Designing a minibinder against a bacterial cytochrome c7-like domain-containing protein

The binder covered a mostly helical surface of this protein, where an exposed tryptophan lay among small residues, with polar and charged side chains around them. The starting design was a helical minibinder of 90 residues.

Target sequence: MCGQCHKREFLDFQSSSHYRSLISQGTGPDCIACHDAMATKVIGAAAIAKLCGVCHNPGNRNLPEVGALARDILSRMAGIDWKIAQVREKLKVAGRQGVNQNKASGFLNLASRELRDCKANWHTFQLQRMAARLDGVDSLVQKALDSLEDHKAGAQ

Starting binder sequence: MSKEELRQEIYEKLIEIIEKAKEAKKDNPNLKHYFSAMISYVKSLKENIDDDEVIERVSKVKDKVDPDFVDESILEDFEELEELAKKVLK

Predicted complex (target, then binder):
């Protein structure tokens, strides 16, 4: 049912160890365990981390640190959203001042797309890989900022 | 209240949010990137509140705030900020 409307999320979930555990042993989270059925709200990072802890805790001897790591990844994603918004404000100011911003806008659009793709791939639960992708998104945002600084220092 | 008085209140509220976010950053080192980015964005809005397009964005900043990462005092400030900005835009 969830996969009929959320194909990417479901395909990513099918590639995860959680899905393999569900089909082989009947254990682990399904869509409803995290999303509270057809809830329309995005689940918060603290709530997600607590859900991870249901299985991933010292009493269960099962990767007890992944809840904290998941929260850290989600907080980084939210922080990058703020940073992209801040750079967009700088682009608006630069545009009103007649500064050419095509290069910076291109980097920022790419950063926004990469962040969206990273969020959509959340359901693979490859948290270390996601951290590396977020480093790349941060680099793209910085390239947008550097492009604005170079343009102001040089000719148009 | 005049629109100039409302903009002054928005300015002062943005300063309050920045100061609270700085304290939250110190109290929560694991969220330092989140709060640093929030502070930078809020500062950029504060510097341009004479522009109605900026006030429009101020009216929507609460939508970016993750209630799991901030305390109730910061959330209340963003809610009040939204209300002040909406009055300017009427």
């Amino acid at each position: 049912m969830c996969g009929q409307c959320h194909k990417r999320e479901f395909l990513d979930f099918q590639s995860s160890s959680h899905y393999r555990s569900l089909i082989s042993q009947g254990t682990g989270p399904d869509c409803i365990a995290c999303h509270d059925a057809m809830a329309t709200k995005v689940i918060g990072a603290a709530a997600i981390a607590k859900l991870c802890g249901v299985c991933h805790n010292p009493g269960n001897r099962n990767l007890p640190e992944v809840g904290a790591l998941a929260r850290d990844i989600l907080s980084r994603m939210a922080g990058i959203d703020w940073k992209i918004a801040q750079v967009r404000e700088k682009l608006k100011v630069a545009g009103r001042q007649g500064v050419n911003q095509n290069k910076a806008s291109g980097f920022l659009n790419l950063a926004s797309r990469e962040l969206r793709d990273c969020k959509a791939n959340w359901h693979t639960f490859q948290l270390q890989r996601m951290a590396a992708r977020l480093d790349g998104v941060d680099s793209l945002v910085q390239k947008a900022l550097d492009s604005l600084e170079d343009h102001k220092a040089g000719a148009q | 209240m005049s629109k100039e008085e409302l903009r002054q209140e928005i300015y002062e509220k943005l300063i309050e949010i920045i100061e609270k976010a700085k304290e939250a950053k110190k109290d929560n080192p694991n969220l330092k990137h989140y709060f640093s980015a929030m502070i930078s964005y809020v500062k950029s809005l504060k510097e341009n509140i004479d522009d109605d397009e900026v006030i429009e964005r101020v009216s929507k900043v609460k939508d970016k705030v993750d209630p799991d990462f901030v305390d109730e005092s910061i959330l209340e400030d963003f809610e009040e900020l939204e209300e002040l900005a909406k009055k300017v835009l009427k």

All structures were computed models, and all binding outcomes were predictions drawn from them rather than measurements. Each variant was built on and compared with the reference, meaning the best design up to that point. Replacements always refer to the binder.

Variant 1. Ser40→His/Ser44→Arg amounted to a downgrade in predicted binding. Both positions lay in helix 2, where Ser40 had rested against the target's Gln86 and Ser44 had grazed Gln86 and Glu89. The binder shifted: His40 found no steady partner, Arg44 met the target's Leu74, and binder Tyr41 and Leu45 left Glu89. The larger side chains may not have fitted the original arrangement together.

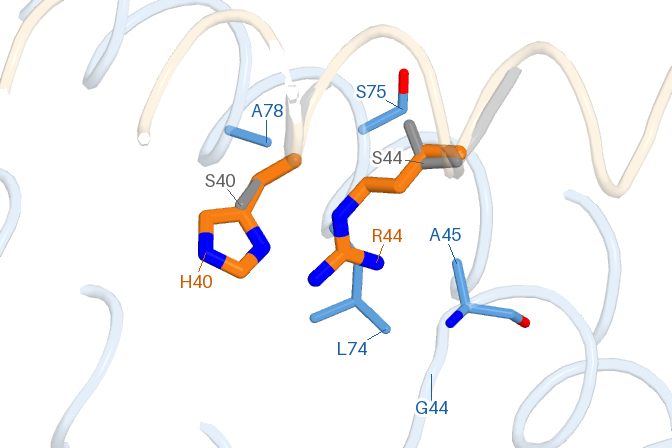
Ser40→His/Ser44→Arg near target Gly44, Ala45, Leu74, Ser75 and Ala78, with the old binder laid onto the new pose, old side chains gray, new ones orange and target residues blue. The close-ups each come from a single predicted structure, whose polar contacts are dashed; the discussion ignores those that don't recur across predictions.

Variant 2. Tyr34→Phe/Glu53→Asp/Asp68→Glu made for a worse predicted binder. Tyr34 in helix 2 had lain against the target's Ala78 and Trp82, while Glu53 in helix 3 had no steady partner. Loop residue Asp68 had hydrogen-bonded to the target backbone at Ala45 and Ala46, bonds that a longer side chain might have disturbed. The variant could not be placed reliably, so its contacts were unknown.

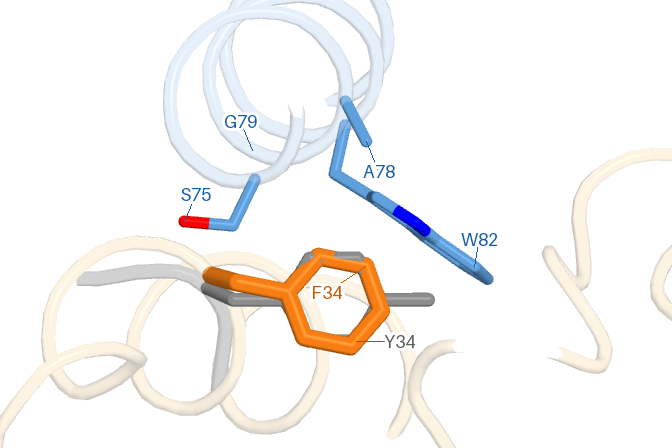
Tyr34→Phe beside target Ser75, Ala78, Gly79 and Trp82.

Variant 3. The Lys64→Pro variant was predicted to bind far less tightly than the reference. Lys64 in helix 3 had leaned on the target's Trp82, and no dependable complex emerged with proline. Proline lacks a backbone amide hydrogen and restricts the chain, so it probably distorted this part of the helix.

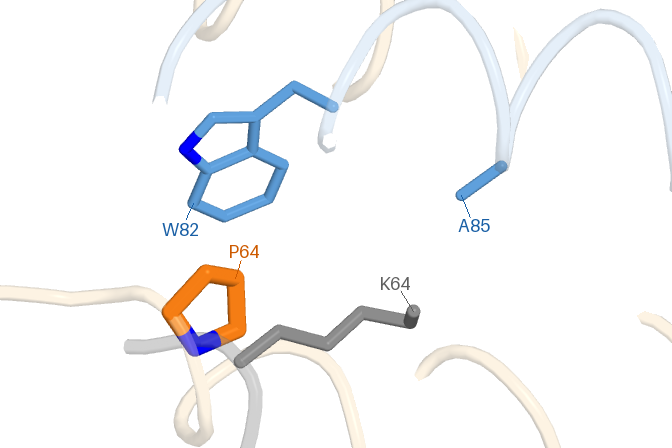
Lys64→Pro beside target Trp82 and Ala85.

Variant 4. With Tyr34→Phe/Asp51→Asn/Phe69→Asn, the binder was expected to bind much worse. In the binder's loops, Asp51 had formed a salt bridge with the target's Arg96, and Phe69 had covered its Ala45 and Ser75. Losing both a charge and a large nonpolar surface could explain the result, although the variant's position on the target was uncertain.

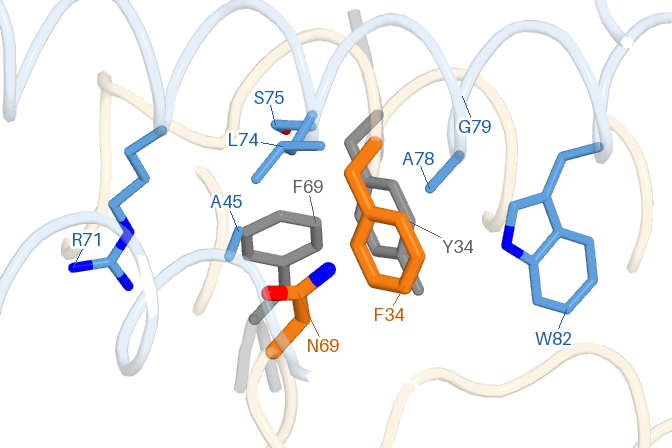
Tyr34→Phe and Phe69→Asn among target Ala45, Arg71, Leu74, Ser75, Ala78, Gly79 and Trp82.

Variant 5. Tyr34→Phe/Ile49→Leu/Val88→Leu was likely detrimental to binding relative to the reference. Of these positions only Tyr34 had steadily touched the target, with Ile49 lying in a loop and Val88 in helix 4. No reliable arrangement was found, and the old contacts did not explain why such conservative changes mattered.

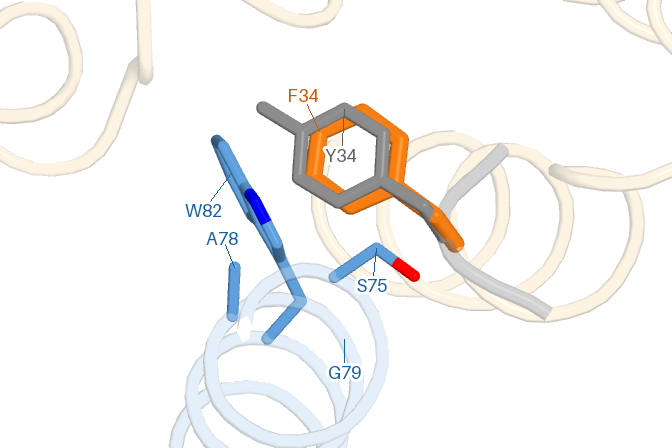
Tyr34→Phe with target Ser75, Ala78, Gly79 and Trp82.

Variant 6. Leu31→Met/Tyr41→Ala/Ser44→Asn was a large downgrade in modeled binding. Leu31 and Ser44 had only brushed the target, but Tyr41 in helix 2 had spanned its Trp82, Ala85, Gln86 and Glu89. Removing that broad ring was the most plausible cause, though it was not tested alone and the variant had no trustworthy placement.

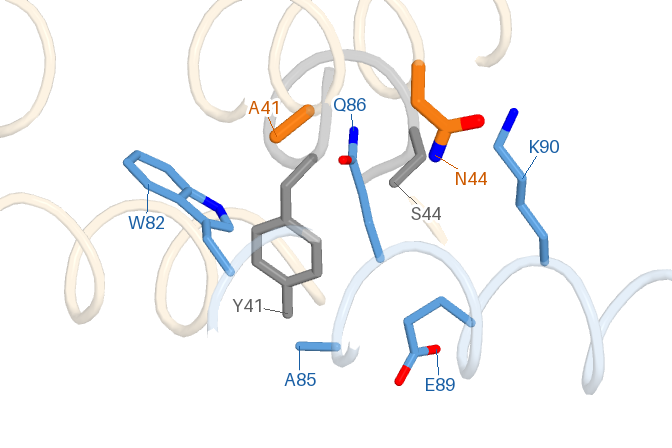
Tyr41→Ala and Ser44→Asn facing target Trp82, Ala85, Gln86, Glu89 and Lys90.

Variant 7. Ala37→Val/Arg57→Gln gave a much poorer binder in the prediction. Ala37 in helix 2 had sat against the target's Gly79 and Trp82, where a branched side chain may have lacked room. Arg57 in helix 3 had formed a salt bridge with the target's Glu89 while lying near its like-charged Lys92. With the new complex unresolved, the two effects could not be separated.

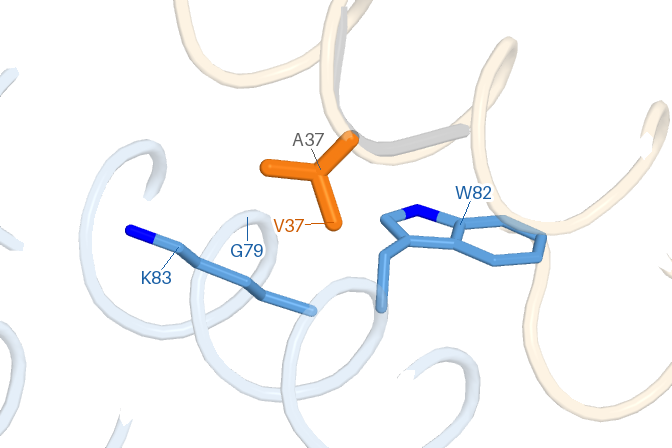
Ala37→Val near target Gly79, Trp82 and Lys83, with the variant laid onto the earlier design's pose.

Variant 8. The His33→Asp variant was predicted to bind more tightly and became the reference. His33 in helix 2 had only skimmed the target's Gly79, and Asp33 made no steady contact, so the contacts did not explain the gain. An acidic residue early in a helix can stabilize it, which was one possibility.

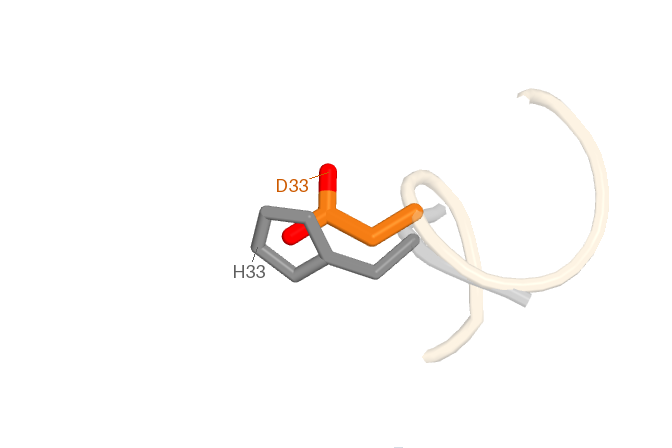
His33→Asp, with no target residue close enough to be drawn.

Variant 9. With Glu53→Asp/Lys64→Leu, the binder was expected to bind better, and both replacements were carried forward. Asp53 formed a salt bridge with the target's Arg96 that Glu53 had lacked. Leu64 kept the contact with Trp82, added a backbone hydrogen bond to it and reached Ala85, a nonpolar setting that plausibly suited leucine. Elsewhere, binder Phe78 met Trp82 and Ser40 gained a hydrogen bond to Gln86, while Tyr41 and Leu45 left Glu89. Neither replacement could be credited alone.

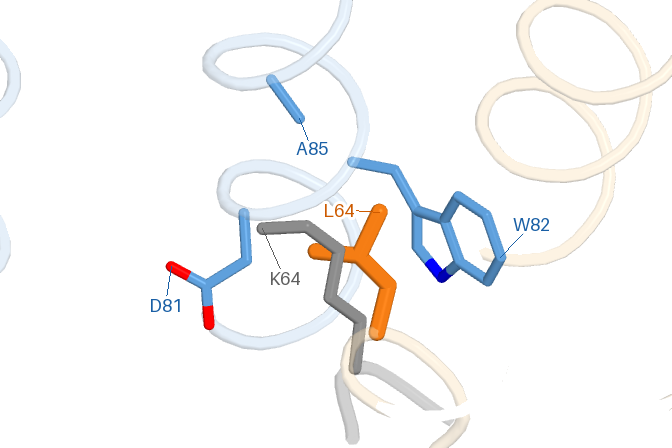
Lys64→Leu beside target Asp81, Trp82 and Ala85.

Variant 10. Tyr34→Ala/Arg57→Glu/Leu64→Glu was predicted to be strongly detrimental to binding. Tyr34 had covered the target's Ala78, Gly79 and Trp82 and hydrogen-bonded to the tryptophan, which Leu64 also touched. The replacements removed nonpolar surface there and put a negative charge where Arg57 had paired with the target's Glu89. Any of these could have contributed, and no credible complex was obtained.

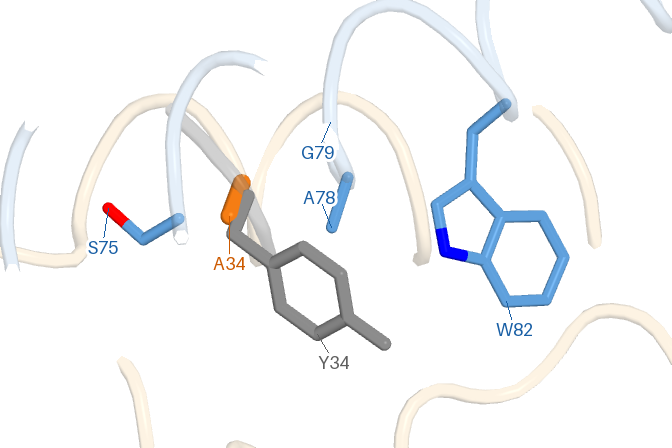
Tyr34→Ala near target Ser75, Ala78, Gly79 and Trp82, with the variant laid onto the earlier design's pose.

Variant 11. Met38→Tyr/Tyr41→Val/Arg57→Gln represented a steep downgrade in predicted binding. Met38 and Tyr41 had both lain against the target's Trp82, and Arg57 had paired with its Glu89. The variant's placement was uncertain, but a bulkier residue at 38 and a smaller one at 41 may have spoiled the fit around the tryptophan.

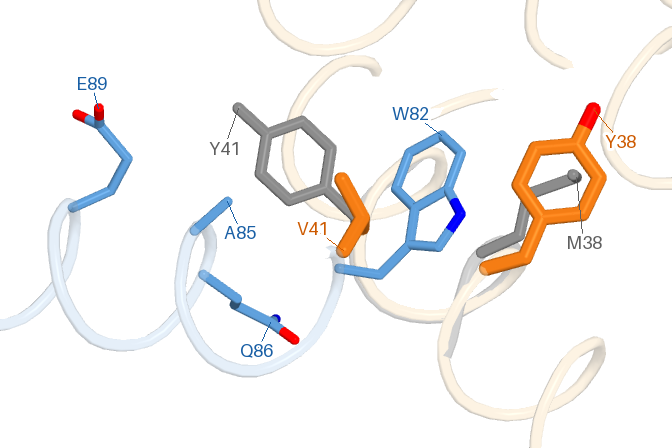
Met38→Tyr and Tyr41→Val near target Trp82, Ala85, Gln86 and Glu89, with the variant laid onto the earlier design's pose.

Variant 12. Tyr34→Phe/Ser40→Asp made for a weaker binder in the model. Phe34 still covered the target's Ala78, Gly79 and Trp82 but had no hydroxyl to bond with the tryptophan. Asp40 merely grazed the target's Gln86, giving up the serine's hydrogen bond, and binder Leu64 lost its backbone bond to Trp82. These polar losses may have added up.

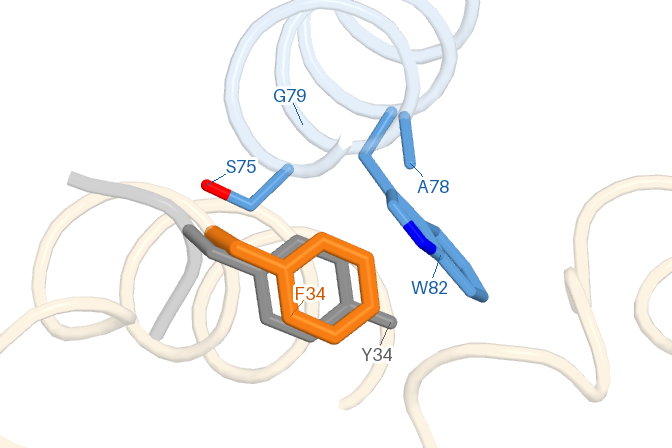
Tyr34→Phe facing target Ser75, Ala78, Gly79 and Trp82.

Variant 13. The Asn30→Asp/Ser44→Tyr/Arg57→Ala variant was computed to bind more tightly and became the reference. Loop residue 30 went from brushing the target's Asp72 and Ser75 to a salt bridge with its Arg71. Tyr44 spread over Gln86, Glu89 and Lys90, where serine had hardly reached. Ala57 still touched Glu89 without the salt bridge, while binder Tyr41 regained Glu89 and Asp51 paired with Arg96. The gains apparently outweighed the lost bridge, though no replacement was isolated.

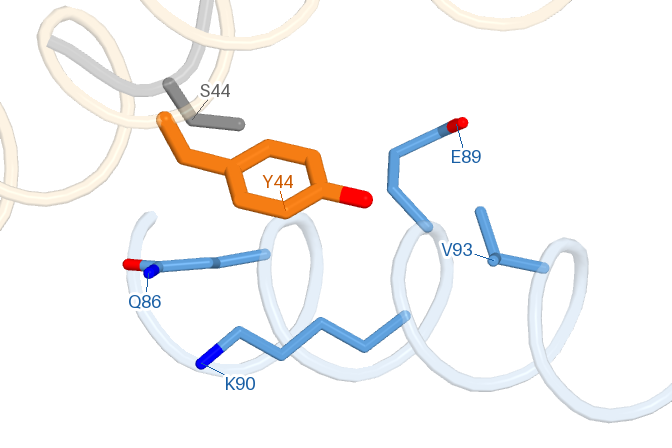
Ser44→Tyr beside target Gln86, Glu89, Lys90 and Val93.

Variant 14. With Tyr34→Phe alone, the binder was expected to bind about equally well, and the reference stood. Phe34 kept the target's Ala78 but lost both the packing and the hydrogen bond with Trp82. Binder Ala37 also left Trp82, and Tyr44 left Gln86. The hydroxyl thus seemed dispensable here, which cautioned against blaming this replacement alone for earlier declines.

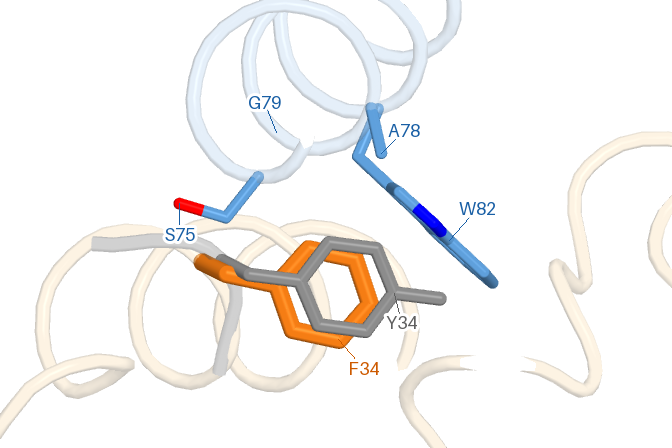
Tyr34→Phe near target Ser75, Ala78, Gly79 and Trp82.

Variant 15. Ser40→Asp was likely about neutral for binding and was not kept. The serine's hydrogen bond to the target's Gln86 gave way to a glancing contact, and binder Tyr41 lost its backbone bond to the same residue. As in the previous variant, this reference appeared to tolerate a local loss of hydrogen bonding.

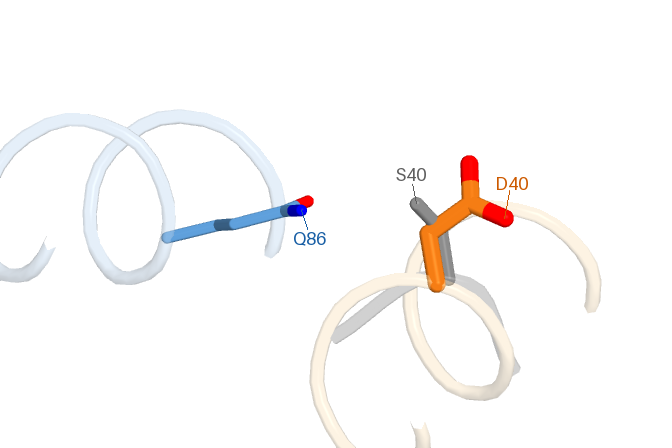
Ser40→Asp beside target Gln86.

Variant 16. Met38→Asn/Ser40→Thr counted as a downgrade in predicted binding. Asn38 still touched the target's Trp82, but with a shorter, polar side chain, and Thr40 lost the hydrogen bond to Gln86. Binder Tyr41 lost its backbone bond to Gln86 and its contact with Glu89, and Leu64 left Asp81. Since losing the Gln86 bonds had been tolerated in variant 15, Asn38 was the likelier cause, although threonine's branching could also have mattered.

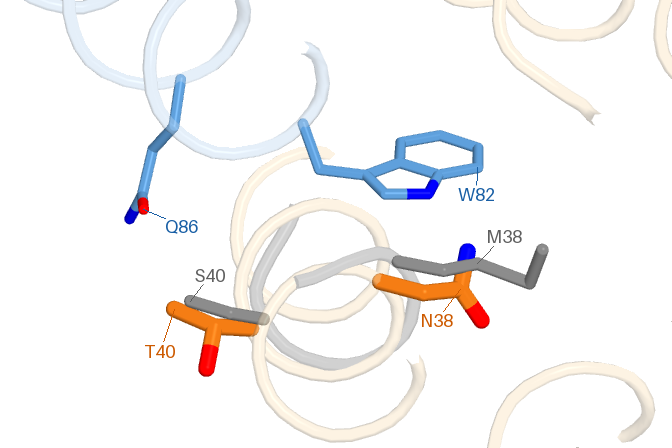
Met38→Asn and Ser40→Thr beside target Trp82 and Gln86.

Variant 13 was the best design overall, carrying Asn30→Asp/His33→Asp/Ser44→Tyr/Glu53→Asp/Arg57→Ala/Lys64→Leu. It was predicted to bind far better than the starting design, and its interface was modeled with confidence.

Final binder sequence: MSKEELRQEIYEKLIEIIEKAKEAKKDNPDLKDYFSAMISYVKYLKENIDDDDVIEAVSKVKDLVDPDFVDESILEDFEELEELAKKVLK

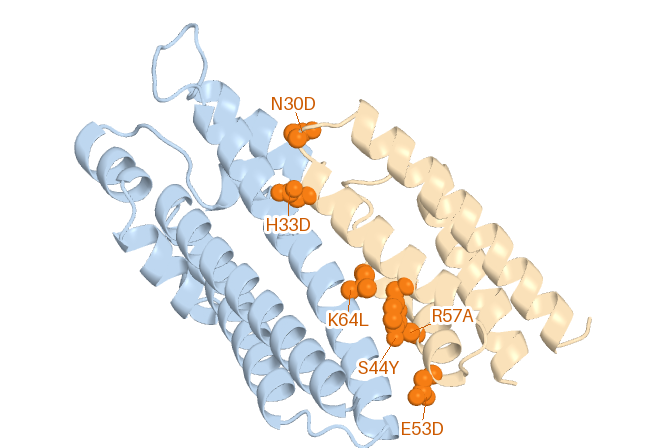
The whole final complex, with the target pale blue, the binder pale orange and side chains that differ from the start as orange spheres.

Overall, the predictions favored a largely nonpolar enclosure of the target's Trp82, built from binder Tyr34, Ala37, Met38, Tyr41, Val61, Leu64, Val65 and Phe78. They favored an aromatic ring at binder position 34, a small residue at 37, tyrosines at 41 and 44 along the target's Gln86 and Glu89, and Phe69 over its Ala45, Leu74, Ser75 and Ala78. At the edges, the preferred design set Asp30 against the target's Arg71 and Asp51 and Asp53 against its Arg96, and it carried Asp33 without a steady contact. Position 40 accepted serine or aspartate, and position 57 did not need arginine.

The clearest thing to avoid was proline at binder position 64. The predictions also disfavored variants with small residues at 34 or 41, valine at 37, asparagine or tyrosine at 38, glutamate at 57 or 64, or asparagine at 51 or 69, though each of these was seen only alongside other replacements.